# Editing a minibinder against a Pseudomonas helix-turn-helix protein

Target, a Pseudomonas helix-turn-helix protein or one domain of it: MNDAQRQEREIKRQKAIRAENAPLNSITARTVAKSTQRLILAKRITLEEASLQIGIDRSILDDLFEKNRLSAPSLNKIKAWASGRPFKAL

Starting minibinder, 72 residues: SLAKEERLLLKDAKKTLRSAYKQGYIPKAIKKAMKLVEKAERTGSQAVFKEVMWQFFSILLAVNREIEAENQ

Folding the sequences together gives this model.
Amino acid sequence: MNDAQRQEREIKRQKAIRAENAPLNSITARTVAKSTQRLILAKRITLEEASLQIGIDRSILDDLFEKNRLSAPSLNKIKAWASGRPFKAL
Amino acid sequence: SLAKEERLLLKDAKKTLRSAYKQGYIPKAIKKAMKLVEKAERTGSQAVFKEVMWQFFSILLAVNREIEAENQ
């Protein structure tokens, strides 16, 4: 193993972590916000109850609705919750 | 078990969502996907709704990944 290979592997790893946590584009985030809000209303639960069911902090849900901001890991949790499937970590 | 109409709606929803994603017309694809969710809600079937929601959010994740790839 050489230093160039180790450095390239670490650069790829850091790039993947940053991309995974990046905010969704505005079109996707707005669509998720609208759909999630409709589902919360249909389930007749509070935002606090929704955040607990989804498995994300209440502040993440607030950012989604107030700023149309969400990350892909959080969207995966919303997906599992909305479809009634267990969350499967990446 | 699902009724015949519910199975046909689910099949149509899967086909429509995949087709919209493949065409790459993201605003139009999202609009069609939103209408399919509304149609699934009107069936009253939890099984249909849950499956359509799975497909819906799966497509949104895939669309977001494609948009981010294009920006790089």

The target site is mostly helical, with hydrophobic L39, L75, I78 and A82, polar N25, T28, T31 and S35, and basic K34, R38, K79 and R85. The starting binder meets it with helices 2 and 3. All structures, and all verdicts on whether binding rises, falls or holds, are computed rather than measured. Each mutant is made from, and compared with, the best design so far, called the reference.

## Helix 3 and the middle of the site

Binder F49 rests on target L39, S58 hydrogen-bonds to target K79, and E68 grazes target P23 and N25. Is F49S/S58L/E68D a poorer binder than the reference?

Yes, it is predicted to be far poorer and is set aside. No reliable bound arrangement emerges. Losing both a hydrophobic contact and a hydrogen bond may be responsible, but the edits cannot be separated.

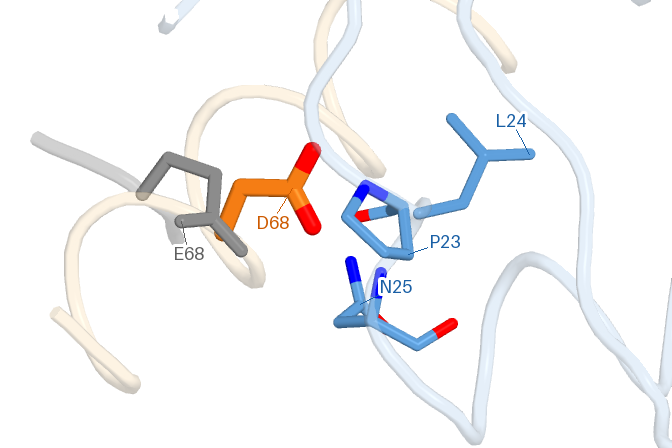
E68D is overlaid on the reference pose, with the old side chain gray, the new one orange, and target P23, L24 and N25 blue. Here and below, any dashes link polar atoms that lie close in one sampled model; the discussion ignores those that don't recur across predictions.

Binder W54 lies against target K79, S83 and R85, and F56 against target S35. Is W54Y/F56D likely to make the binder stickier?

No, it is expected to be less sticky, and the reference stands. Its placement is uncertain. Tyrosine offers less surface than tryptophan, and aspartate is costly to bury, so either edit could hurt.

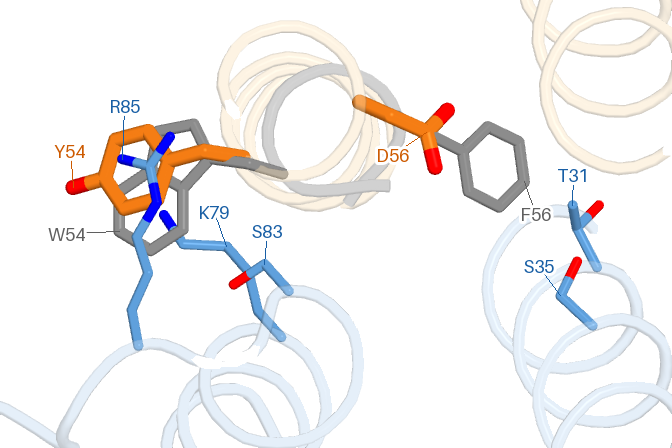
W54Y/F56D is laid onto the reference pose beside target T31, S35, K79, S83 and R85.

Binder L8 and L9, in helix 1, have no lasting target contact, while F56 touches target S35. What does L8K/L9I/F56Y do to binding?

It enhances predicted binding, and the mutant becomes the reference. Y56 keeps the packing and adds a hydrogen bond to target S35, while binder L61 gains contact with target K79. The added hydroxyl is a plausible cause, since K8 and I9 make no steady contact, but its effect is not isolated.

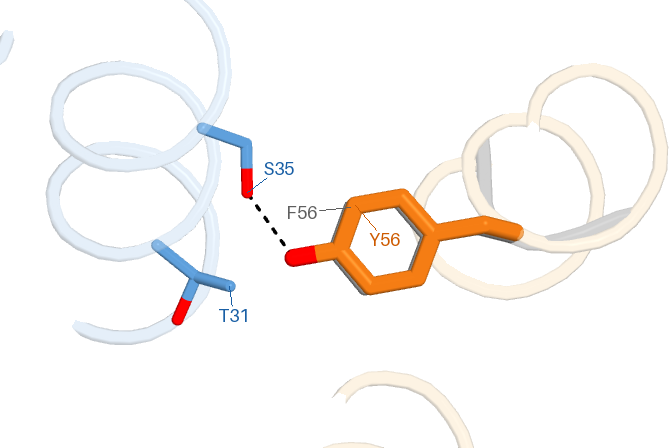
F56Y is shown with target T31 and S35.

Binder K39, in helix 2, has no steady partner, while L61 sits against target A72, L75 and K79. If K39E/L61Y is introduced, is binding predicted to drop?

Yes, it is predicted to drop, so neither edit is kept. Y61 touches target L75 and N76 but loses the other partners. A rigid ring may fit here less well than leucine, though the charge reversal could also matter.

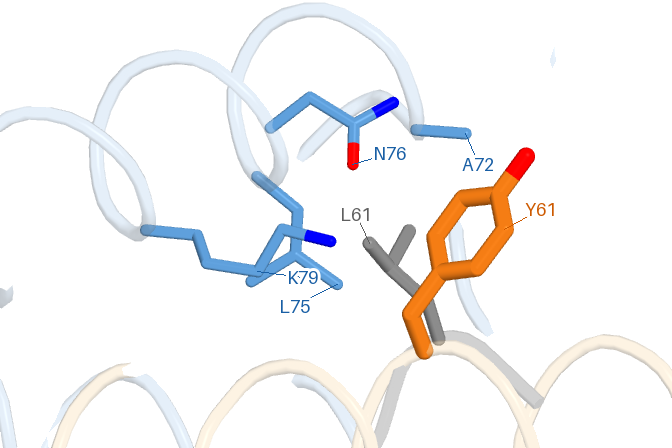
L61Y appears among target A72, L75, N76 and K79.

## Helix 2 and the length of helix 3

Binder E38 now only brushes target R38, K50 rests on target S83, and E68 skims target N25. Is binding gained or reduced with E38K/K50Y/E68D?

It is greatly reduced in the prediction, and the reference holds. With no dependable pose, the cause is unclear. One possibility is that lysine at binder position 38 repels the target's basic surface.

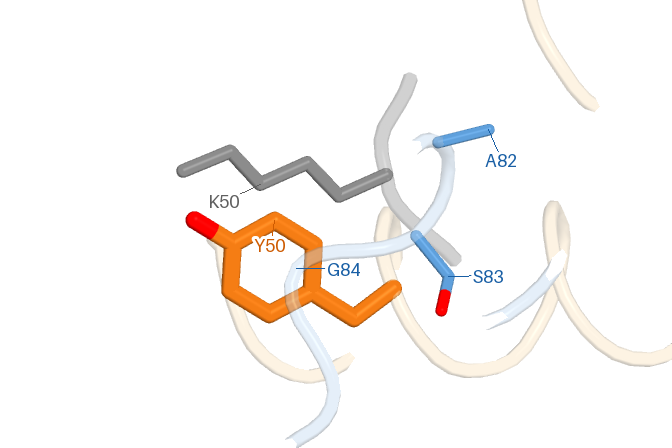
K50Y is shown near target A82, S83 and G84.

Binder M53 contacts target L39 and A82, and S58 hydrogen-bonds to target K79. Is M53F/S58E a poorer binder than the reference?

Yes, it is computed to be much poorer and is discarded. The binder cannot be placed with confidence. Although glutamate could in principle pair with lysine, both edits add bulk, perhaps where flexible methionine and small serine already fit closely.

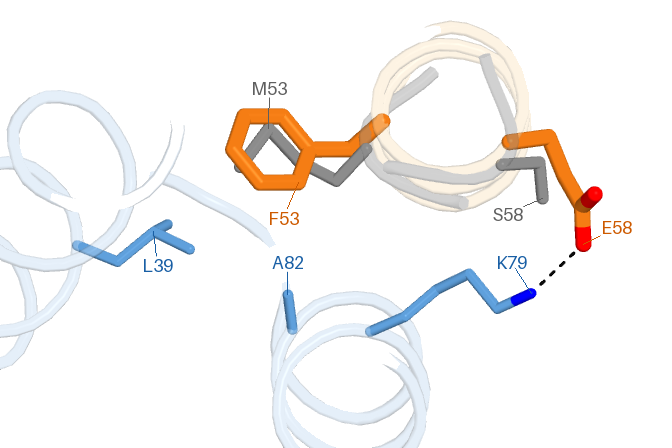
M53F/S58E is drawn with target L39, K79 and A82.

Toward the end of helix 3, binder L60 touches target T31 and I67 touches target N25. Is L60M/I67T likely to make the binder stickier?

No, it is predicted to be less sticky and is not kept. M60 shifts to target T28 and V32, and T67 loses steady contact. Binder Y56 and F57 gain contacts with target T31 and V32 respectively, but binder N64 loses a hydrogen bond to target N25 and its packing against target T28. Those losses may outweigh the gains.

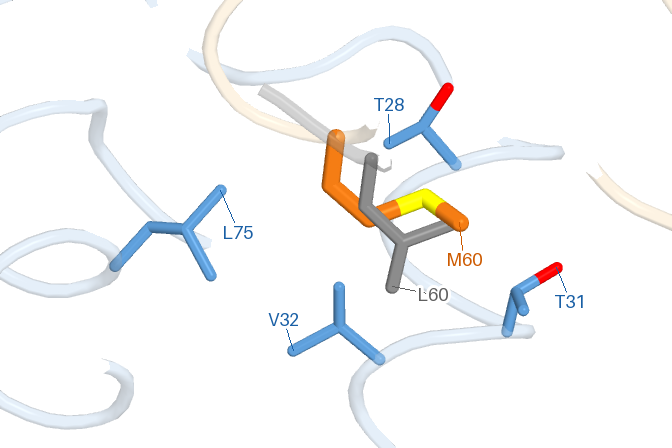
L60M appears beside target T28, T31, V32 and L75.

Binder E41, in helix 2, forms a salt bridge with target R38, and K50 leans on target S83. What does E41Q/K50F do to binding?

It severely impairs modelled binding, leaving the reference in place. No trustworthy pose results. Neutral glutamine cannot keep the salt bridge, and a ring may suit position 50 poorly, but neither explanation is tested alone.

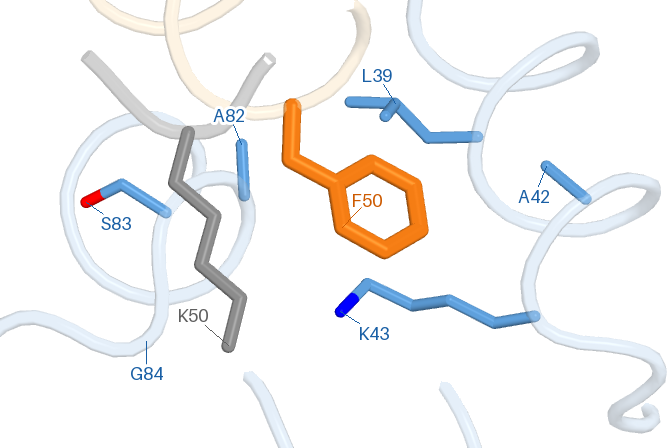
K50F is shown with target L39, A42, K43, A82, S83 and G84.

Binder E41 and E51 form salt bridges with target R38 and R85 respectively. With E41Y/E51D, is binding predicted to drop?

Yes, a drop is predicted, and the edits are left behind. Y41 only grazes target A42, and the shorter D51 hardly reaches target R85. Losing both bridges probably costs more than binder F57 gains by newly touching target S35.

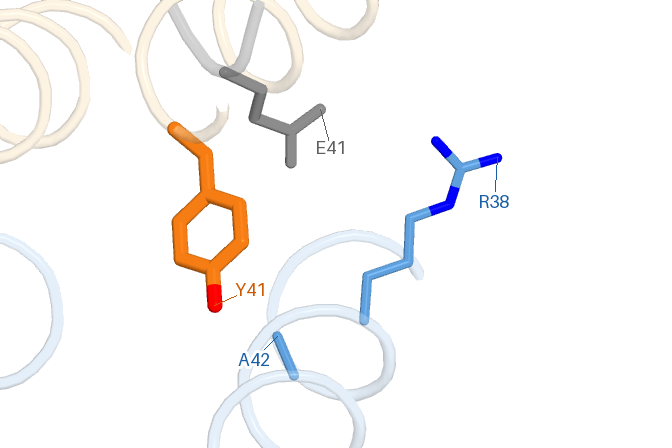
E41Y is drawn near target R38 and A42.

Binder E38 lightly touches target R38, while Y56 both packs against and hydrogen-bonds to target S35. Is binding gained or reduced with E38K/Y56F?

Predicted binding is sharply reduced, so the reference stays. K38 has no stable contact. F56 touches target T31 and S35 without the hydrogen bond, and binder F57 adds target V32. The missing hydroxyl may contribute, but both mutants carrying E38K fare far worse, which suggests unfavorable charge as well.

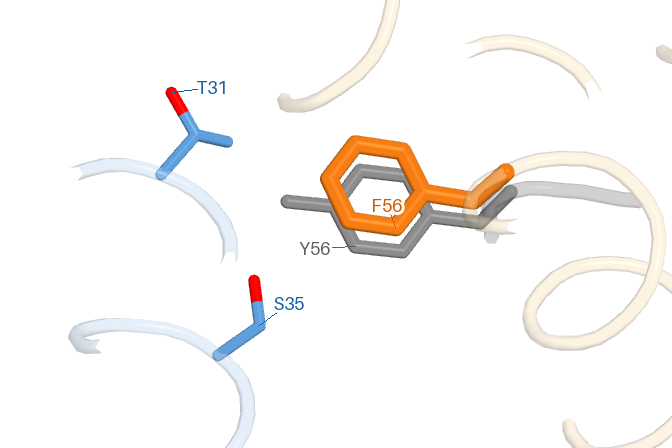
Y56F is shown beside target T31 and S35.

## The hydrophobic patch and the binder's periphery

Binder T16, in helix 1, and Q55, in helix 3, make no consistent target contact. Is T16V/Q55D a poorer binder than the reference?

No, it is predicted to be a far better binder and becomes the reference. Neither new residue steadily touches the target, so contacts do not explain the gain. Valine might improve packing within the binder, or aspartate might complement the target's positive charge from a distance.

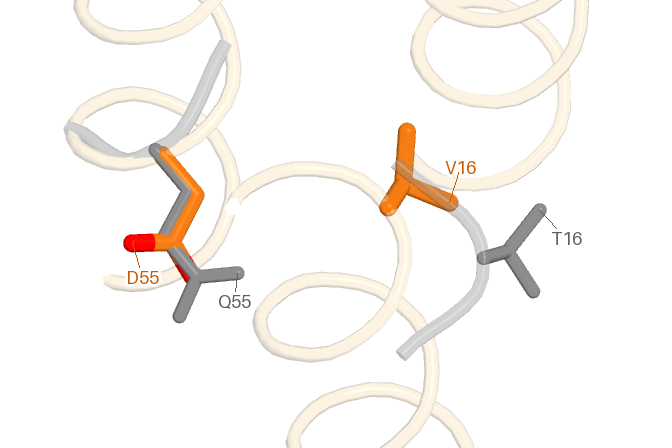
T16V/Q55D is shown with no target residue close enough to draw.

Binder F57 nestles among target L75, I78, K79 and A82, while binder N64 touches target L24 and T28 and hydrogen-bonds to the side chain and backbone of target N25. Is F57K/N64I likely to make the binder stickier?

No, it is expected to be far less sticky and is dropped. No convincing pose is found. The edits put a charge at a hydrophobic patch and a hydrocarbon at a hydrogen-bonding site, so both are probably mismatched.

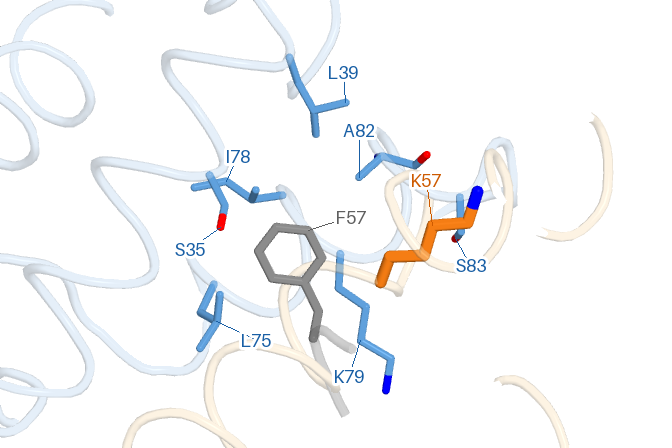
F57K is overlaid on the reference pose among target S35, L39, L75, I78, K79, A82 and S83.

Binder M53 lies on target L39 and A82, V63 skims target T28, and I67 meets target N25. What does M53W/V63N/I67E do to binding?

It strongly impairs computed binding, and the reference is retained. W53 contacts target S35, R38 and L39 but leaves target A82. N63 still only skims target T28, and E67 has no steady partner. Tryptophan may be too bulky for methionine's place, and the lost contact at position 67 may add to the cost.

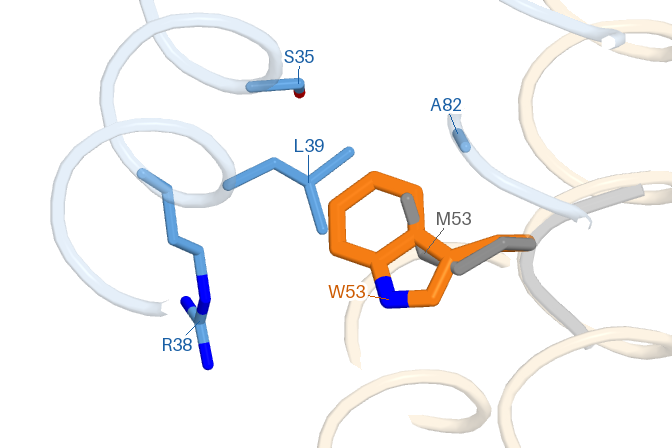
M53W appears with target S35, R38, L39 and A82.

Binder F49 touches target L39, F57 covers the patch around target L75 and I78, and I67 touches target N25. If F49I/F57H/I67A is introduced, is binding predicted to drop?

Yes, it is predicted to drop steeply, and the mutant is set aside. Its pose is unresolved. All three edits reduce hydrophobic surface at contact positions, a likely but unproven cause.

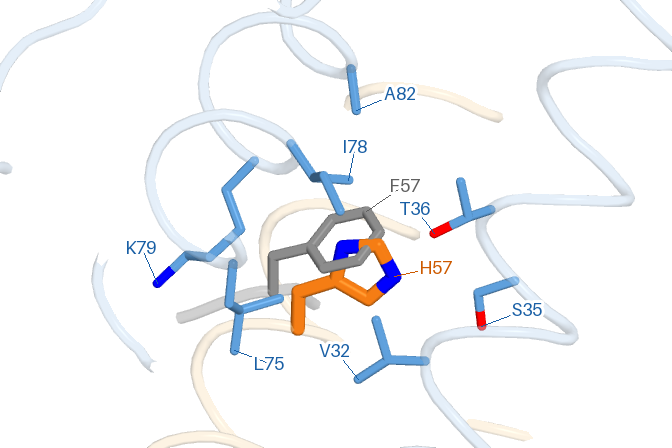
F57H is shown among target V32, S35, T36, L75, I78, K79 and A82.

Binder S45, in a loop, and E66, in helix 3, have no regular target partners. Is binding gained or reduced with S45N/E66A?

It is gained in the prediction, and this mutant becomes the reference. N45 and A66 also lack steady contacts. Elsewhere, binder E5 gains packing against target R38 and L41 and a salt bridge with that arginine. Binder E51 loses its bridge to target R85, M53 its contact with target L39, and Y56 its hydrogen bond to target S35. The benefit seems indirect, perhaps reflecting a change in how the helices sit.

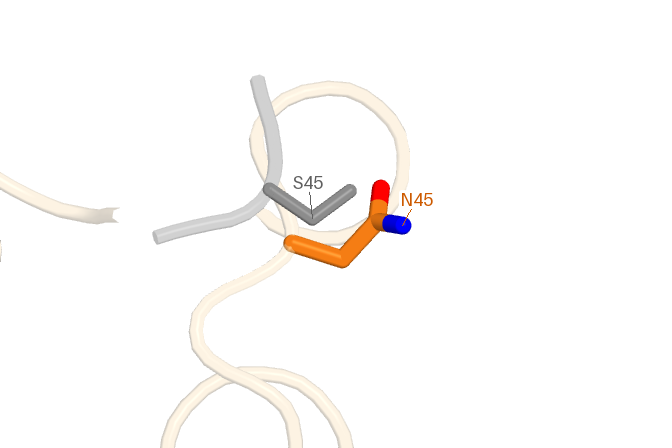
S45N is shown with no target residue near enough to include.

Binder W54 rests on target K79, S83 and R85, and F57 now contacts target V32, S35, L75, I78, K79 and A82. Is W54Q/F57Q a poorer binder than the reference?

Yes, it is modelled as far poorer and is not kept. No reliable complex emerges. Polar glutamines probably cannot replace the broad packing surfaces of these rings.

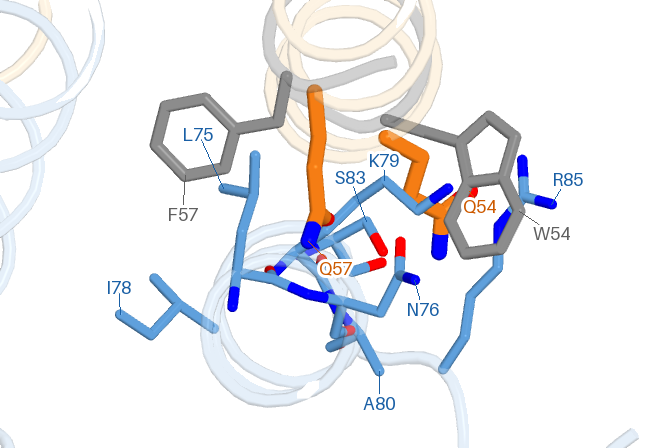
W54Q/F57Q is laid onto the reference pose beside target L75, N76, I78, K79, A80, S83 and R85.

## The whole interface

The best design carries L8K/L9I/T16V/S45N/Q55D/F56Y/E66A and is predicted to bind far better than the start.

Its sequence: SLAKEERKILKDAKKVLRSAYKQGYIPKAIKKAMKLVEKAERTGNQAVFKEVMWDYFSILLAVNRAIEAENQ

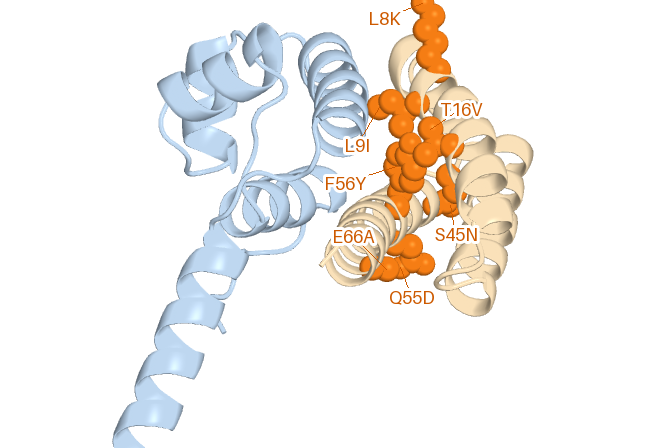
The final complex shows the target in pale blue and the binder in pale orange, with side chains that differ from the start as orange spheres.

This confidently modelled interface uses binder helices 1 and 3. Binder K8, I9 and V16, which lack steady contacts when introduced, now touch the target, although K8 lies close to the like charge of target R38.

What does this target want from a binder?

The predictions favor an aromatic center on helix 3, with F57 on the patch around target L75, I78 and A82, and W54 along target K79, S83 and R85. Hydrophobic binder F49, M53, L60 and L61 surround it. Polar partners complete the helix: small S58 for target K79, and N64 for target N25 and T28. Acidic side chains suit the basic rim, where binder E5 and D12 pair with target R38, and D12 also with target K34. Binder R65 meets target E20.

The predictions disfavor mutants with polar replacements for F57, rings at binder positions 50, 53 or 61, lysine at 38, or the loss of E41 or I67, though each edit is seen only alongside others. They also favor exploring positions without direct contacts, where paired edits can bring a large predicted gain.